# Mutating a minibinder against a NUDIX domain-containing protein

The target is a NUDIX domain-containing protein from Lachnospiraceae.

Target sequence: MTVGCGVLIENEKGEVLLQKRSDTGEWCVPGGALEPGETYIEAATRELSEEVGIKVSDLKLFGLYSGDDREIHYPNGDVVYSLSVIFITKSFTGEISNSDSEVLDHRFFDKNSIPKELFYADARPILDWAKGKKEITVE

Starting binder: GHRKPRPEDENEYPVVIRLGRDEDGRKVARVDVYLIDADESDVDDEFIDFIIRRAIDFIRENRGLEYSPEQIIVKKRFYN

Predicted structure:
Amino acid sequence: MTVGCGVLIENEKGEVLLQKRSDTGEWCVPGGALEPGETYIEAATRELSEEVGIKVSDLKLFGLYSGDDREIHYPNGDVVYSLSVIFITKSFTGEISNSDSEVLDHRFFDKNSIPKELFYADARPILDWAKGKKEITVE
Amino acid sequence: GHRKPRPEDENEYPVVIRLGRDEDGRKVARVDVYLIDADESDVDDEFIDFIIRRAIDFIRENRGLEYSPEQIIVKKRFYN
């Protein structure tokens, strides 16, 4: 079981930053697994620096996601159950980069133009965001 | 009810594709299609067949794997 810590980053146009995964070709929220000893905010901040090359701040809780759509079976026989802690912010600095070999691309998307193949852990957070959900999701 | 446009139109619905195995150990791809602001009357067999084809093509193109239609399990997720 893993805990993923991701950040919905909004720009001034109200678009969200998504990234295309090299392993699946699907689009996801930037983030990654919580490491031993980290808080959720520390993990999210570290992953954004590592994957995207930016510093994020003023993270607000967007939602907590669990449930039946969070198990994945990898080709090597591994089975992963991933829980998600998703933050949202408009506060970021730095230049977005593609330095992580596990990511093919980063793009900002308008809520009406989200990509159609979504990573299993992030489909509900992305759709909740696109629909303008104001309530914090707690699952 | 009304009929949905074909999935290759501007109204394509998001999908999630999870590779796995059924209870007999056979390879399957579980495809969740998110039907935004729709209901059961908006979905017919032709739409489901298109989702199956779309998933097969996506898996081949992005993961280098071949799936047959019988290996695709579509789950409809109504998201309103």

All structures and binding outcomes here come from computational prediction, not measurement.

## 1. Y13W

Binder Y13, in strand 1, only grazes target K116. What does a larger ring do here?

Result: Predicted affinity decreases, so the starting design remains the incumbent, the best so far. W13 also just grazes K116, and the contacts do not explain the loss.

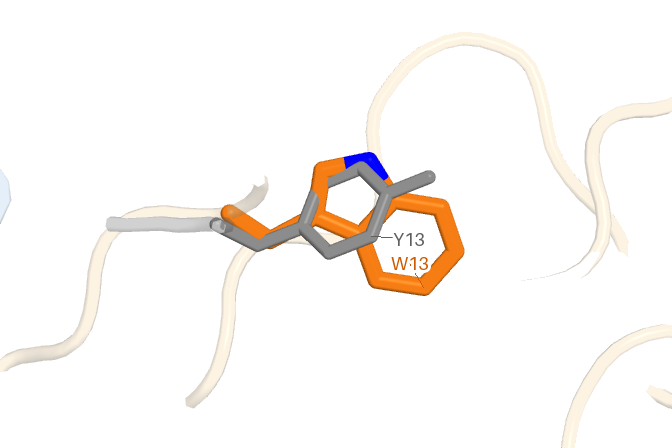
Y13W, with the old side chain gray and the new one orange; no target residue (blue in other close-ups) is near enough to appear. Each close-up shows one of several predicted models, with close polar atoms joined by dashes; the text follows the consensus of the predictions, so the two can differ.

## 2. F58L

Binder F58, in helix 1, rests against target G25, E26 and E117. How does leucine compare?

Result: The mutation is computed to be unfavorable. L58 only brushes E117, and binder E12, I17 and R54 lose hydrogen bonds, although binder R63 gains salt bridges. Leucine probably cannot cover the surface that the flat ring does.

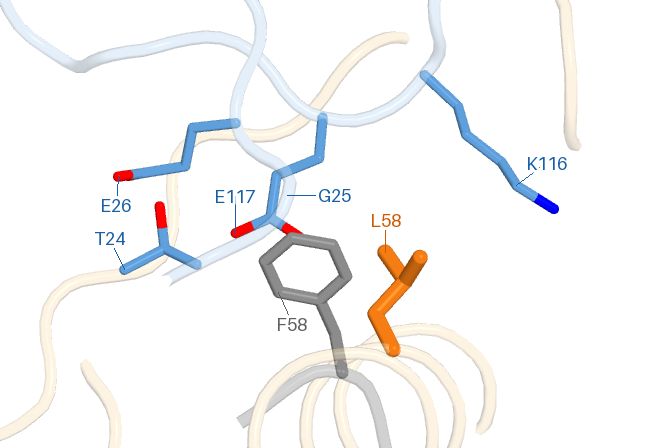
F58L beside target G25, E26 and E117.

## 3. E12P/F58Y

Binder loop residue E12 hydrogen-bonds through its backbone to target K116, while binder F58 covers target G25, E26 and E117. What happens with proline and tyrosine?

Result: Predicted affinity decreases sharply. P12 keeps the backbone bond. Y58 bonds to the backbone of target T24 but stops packing against G25 and E26, and binder I17 loses its bond to E26. A displaced ring may contribute, but this variant cannot separate the mutations.

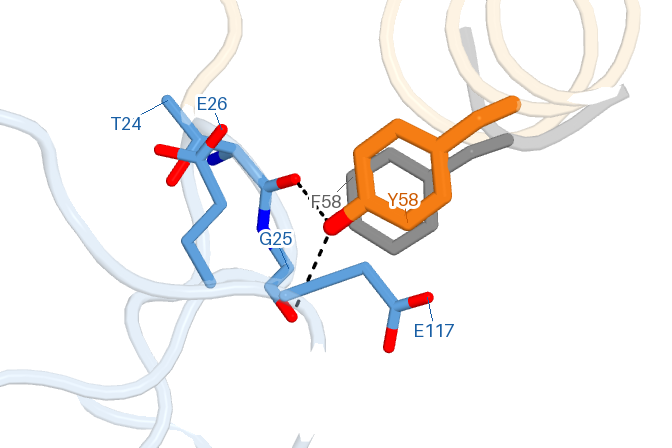
F58Y with target T24, G25, E26 and E117.

## 4. V16G/R54E

Binder V16, in strand 1, sits against target L118 and Y120. Binder R54, in helix 1, bonds to the backbone of target K116 and forms a salt bridge with target E117. What follows from removing one side chain and reversing the other's charge?

Result: The pair is predicted to be strongly deleterious. The binder shifts, leaving both positions with only marginal contact. Lost hydrophobic packing, a more flexible strand and repulsion from E117 are all plausible causes.

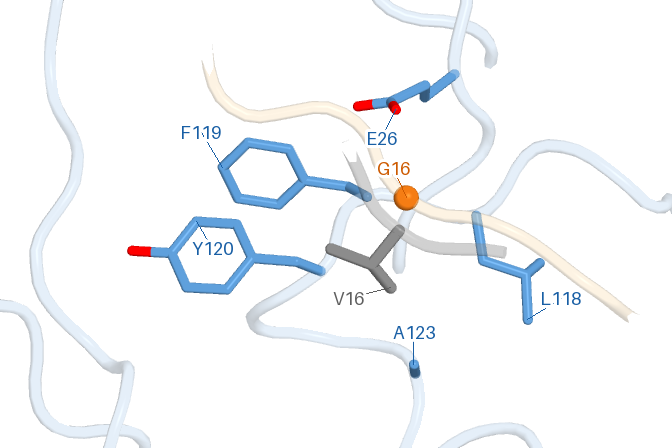
V16G near target E26, L118 and Y120.

## 5. P14F

Binder P14, in strand 1, contacts target K116 and L118. How does phenylalanine fare there?

Result: Predicted affinity increases, and this variant becomes the incumbent. F14 keeps both contacts and adds target I114, P115 and L127. A backbone hydrogen bond to K116 passes from binder E12 to Y13, and binder Y34 gains a bond to target D69. The ring likely fills a hydrophobic patch that proline only partly covers.

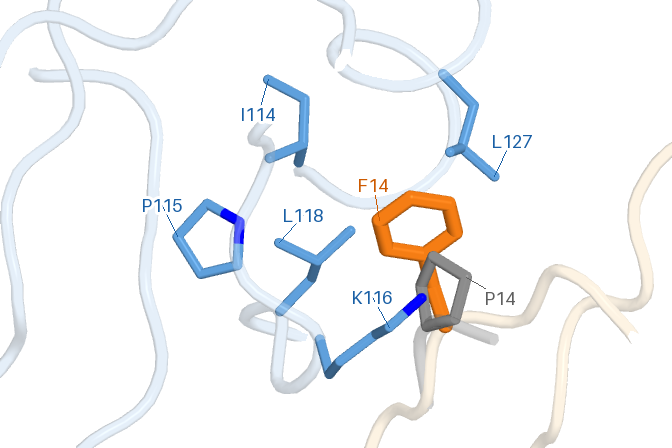
P14F among target I114, P115, K116, L118 and L127.

## 6. Y13W

With F14 in place, binder Y13 lies against target K116 and bonds to it through the backbone. What does tryptophan do in this setting?

Result: The mutation is predicted to be neutral and is not kept. W13 preserves both interactions, and binder D9 adds a backbone bond to K116. The contrast with variant 1 suggests that this mutation's effect depends on its neighbors.

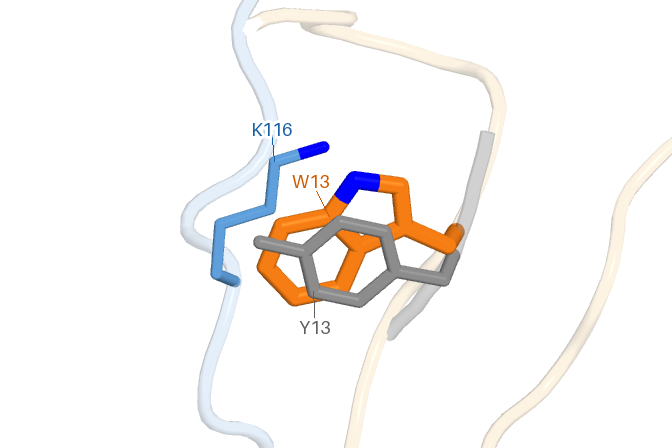
Y13W next to target K116.

## 7. V15L

Binder V15, in strand 1, pairs backbone to backbone with target K116 and L118 and touches target E117. Does a longer side chain matter?

Result: Predicted affinity is essentially unchanged, and V15 stays. L15 makes the same contacts, probably because this position works mainly through its backbone.

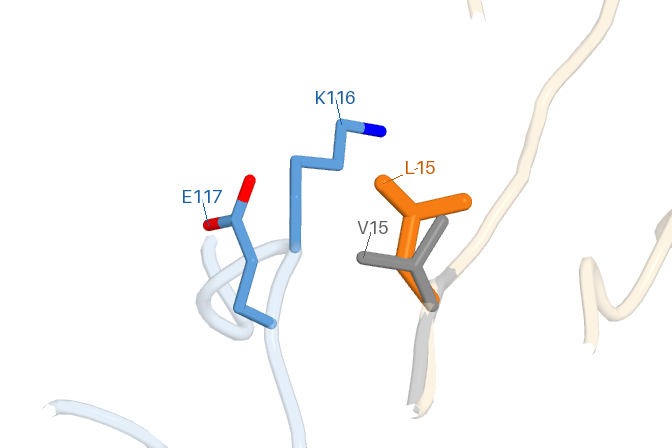
V15L alongside target K116 and E117.

## 8. I17S/R63Y

The backbone of binder I17, in strand 1, bonds to target E26, and binder R63, in helix 1, leans on target T24. What do serine and tyrosine change?

Result: The pair is computed to be highly unfavorable. The binder repositions, with S17 against target Y120 and Y63 against target T24 and P75. Binder F14 loses target I114 and P115, so disturbed hydrophobic packing may explain the drop. Either mutation could be responsible.

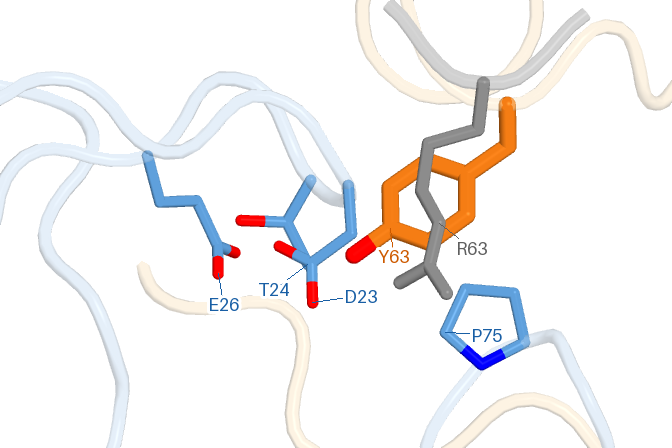
R63Y with target D23, T24, E26 and P75.

## 9. I36L/F58Y

Binder I36, in strand 2, touches target L127, and binder F58 lies across target G25, E26 and E117. How do two conservative mutations combine?

Result: Predicted affinity decreases greatly. L36 scarcely reaches L127, while Y58 bonds to the target backbone at T24, G25 and E26. Binder Y79 loses its bonds to the backbone of target L127 and D128. The new polar contacts apparently fail to offset the losses, though each mutation's share is unclear.

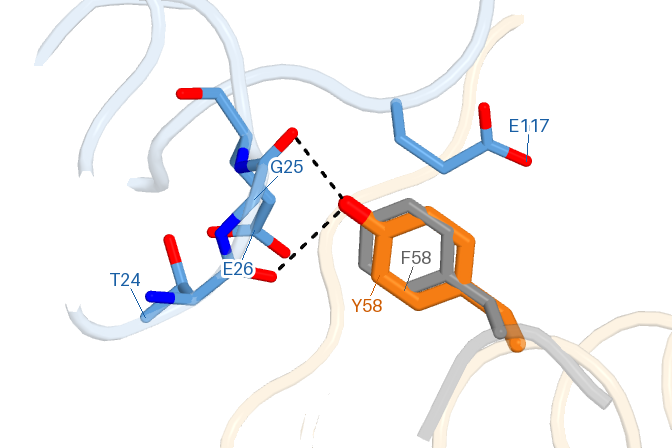
F58Y near target T24, G25, E26 and E117.

## 10. F14K/N80E

Binder F14 occupies the patch around target I114, L118 and L127, while the binder's terminal N80 skims target K131. What if both become charged?

Result: The variant is predicted to be severely deleterious. No reliable binding arrangement emerges, so its contacts cannot be assigned. Placing a charge in the hydrophobic patch is a likely cause, although F14K is not tested alone.

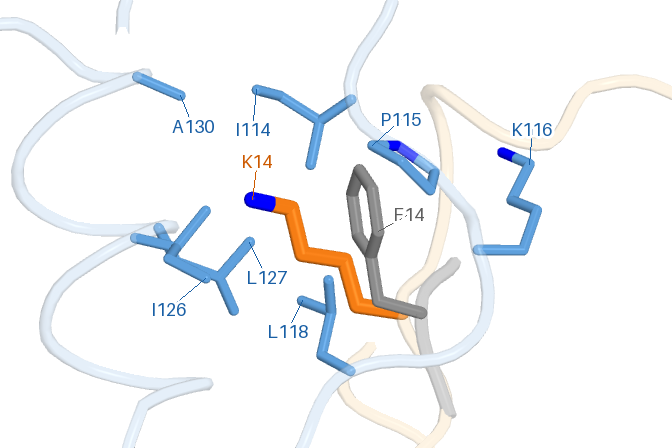
F14K overlaid on the incumbent's pose, among target I114, P115, L118 and L127.

## 11. D37E

Binder D37, in a loop, forms a salt bridge with target K131. What does a longer acid do?

Result: The change is computed to be neutral and is not adopted. E37 has no stable target contact, while the backbone of binder N80 picks up a bond to K131. The salt bridge may contribute little, or the new bond may compensate.

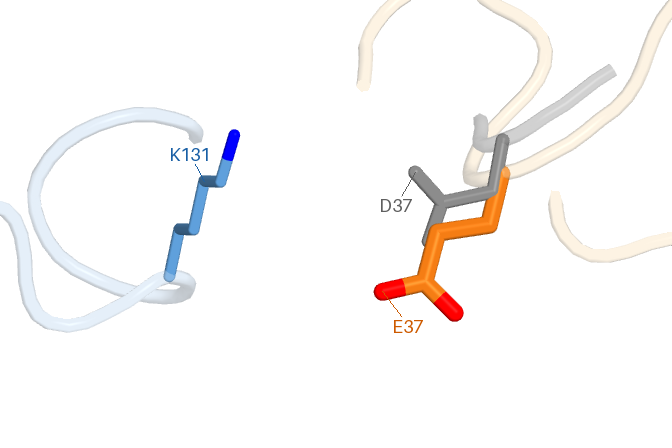
D37E beside target K131.

## 12. N80H

Binder N80 makes only glancing contact with target K131. Does histidine at the chain's end make a difference?

Result: Predicted affinity holds steady, and the incumbent stands. H80 engages K131 just as little, suggesting that this side chain is peripheral.

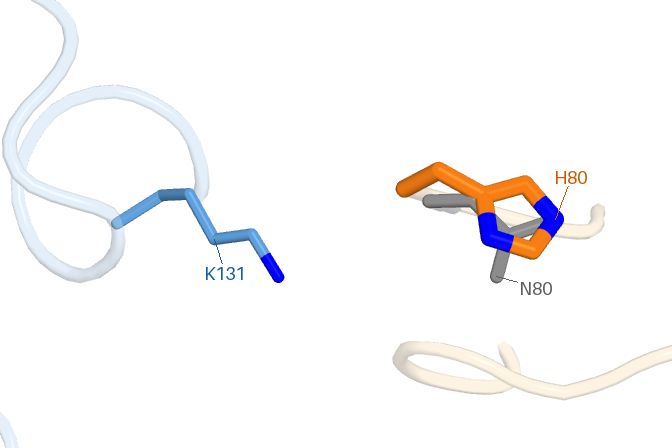
N80H near target K131.

## 13. F58Y

Binder F58 packs against target G25, E26 and E117. What does adding a hydroxyl do on its own?

Result: The mutation is predicted to be deleterious. Y58 retains the packing and adds bonds to the backbone of G25 and E26, so the contacts alone do not explain the decline. Stripping water from the hydroxyl may cost more than those bonds return. Together with F58L, this suggests a preference for a nonpolar aromatic ring.

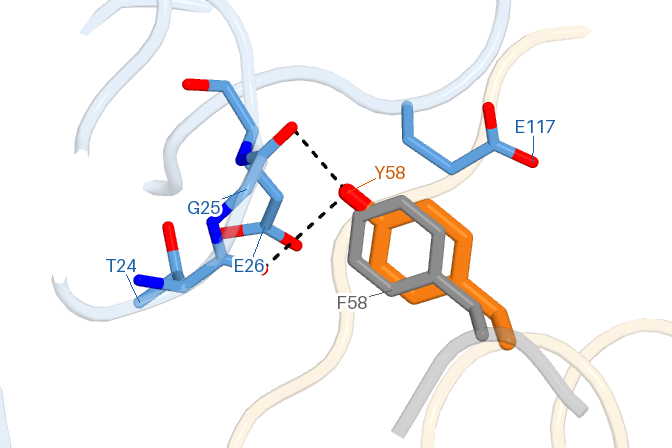
F58Y against target T24, G25, E26 and E117.

## 14. R21H

Binder R21, in strand 1, just reaches target P75. How does histidine compare?

Result: The mutation is predicted to be neutral, so R21 remains. H21 settles against P75, but this added contact seems to be worth little.

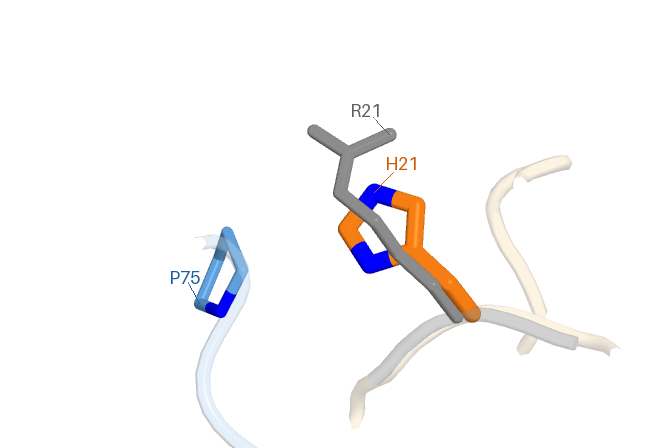
R21H next to target P75.

## 15. R54H

In the incumbent, binder R54 rests on target K116 and pairs its charge with target E117. What happens with a shorter, mostly uncharged side chain?

Result: Predicted affinity stays about level, and R54 is retained. H54 hydrogen-bonds to E117, which may be enough to replace the salt bridge.

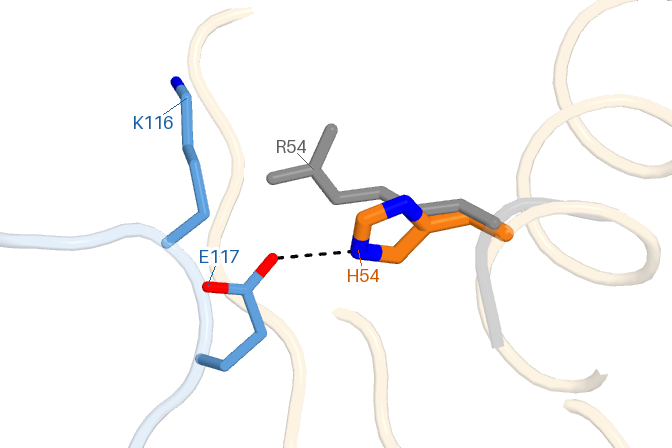
R54H with target K116 and E117.

## 16. Y13W/L19P

Binder Y13 contacts target K116 through packing and a backbone bond. Farther along strand 1, binder L19 brushes target H73. What do tryptophan and proline do together?

Result: The pair is predicted to be beneficial and joins the incumbent. W13 keeps the K116 contacts, and P19 packs against target I72. Binder D9 gains a backbone bond to K116, while binder R63 bonds to the backbone of target T24 and forms a salt bridge with target E26. Because Y13W alone is neutral in variant 6, the gain points to L19P, alone or together with W13. Proline may hold the backbone in a shape that suits I72.

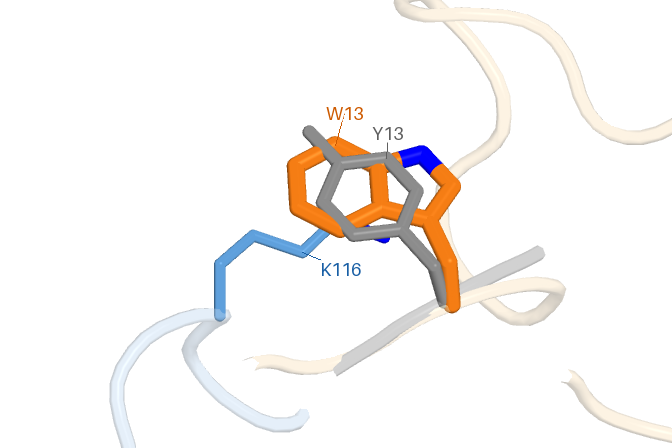
Y13W alongside target K116.

## The best design

The best design carries Y13W/P14F/L19P. Its predicted affinity is far higher than the starting binder's, and its interface is modelled with confidence.

Final sequence: GHRKPRPEDENEWFVVIRPGRDEDGRKVARVDVYLIDADESDVDDEFIDFIIRRAIDFIRENRGLEYSPEQIIVKKRFYN

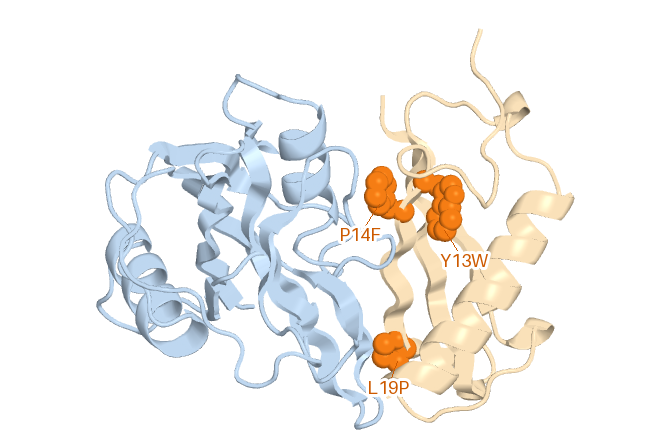
The whole final complex, with the target pale blue, the binder pale orange and the Y13W/P14F/L19P side chains as orange spheres.

## What this target wants from a binder

The predictions favor a binder strand whose backbone at position 15, with either valine or leucine, pairs with target K116 and L118. On either side, they favor phenylalanine at 14 for the hydrophobic patch around target I114, L118 and L127, and probably a nonpolar side chain at 16 against target L118 and Y120. Binder P19, tested only with W13, extends the packing to target I72.

In the binder's helix, phenylalanine at 58 is preferred over both leucine and tyrosine, while position 54 accepts arginine or histidine as a partner for target E117. The single mutations at binder positions 21, 37 and 80 make little predicted difference.

The predictions argue against shrinking the binder's ring at 58 or making it more polar, even for extra hydrogen bonds. With less certainty, since these come only from paired mutations, they also discourage lysine at 14, glycine at 16, serine at 17, leucine at 36, glutamate at 54 and tyrosine at 63.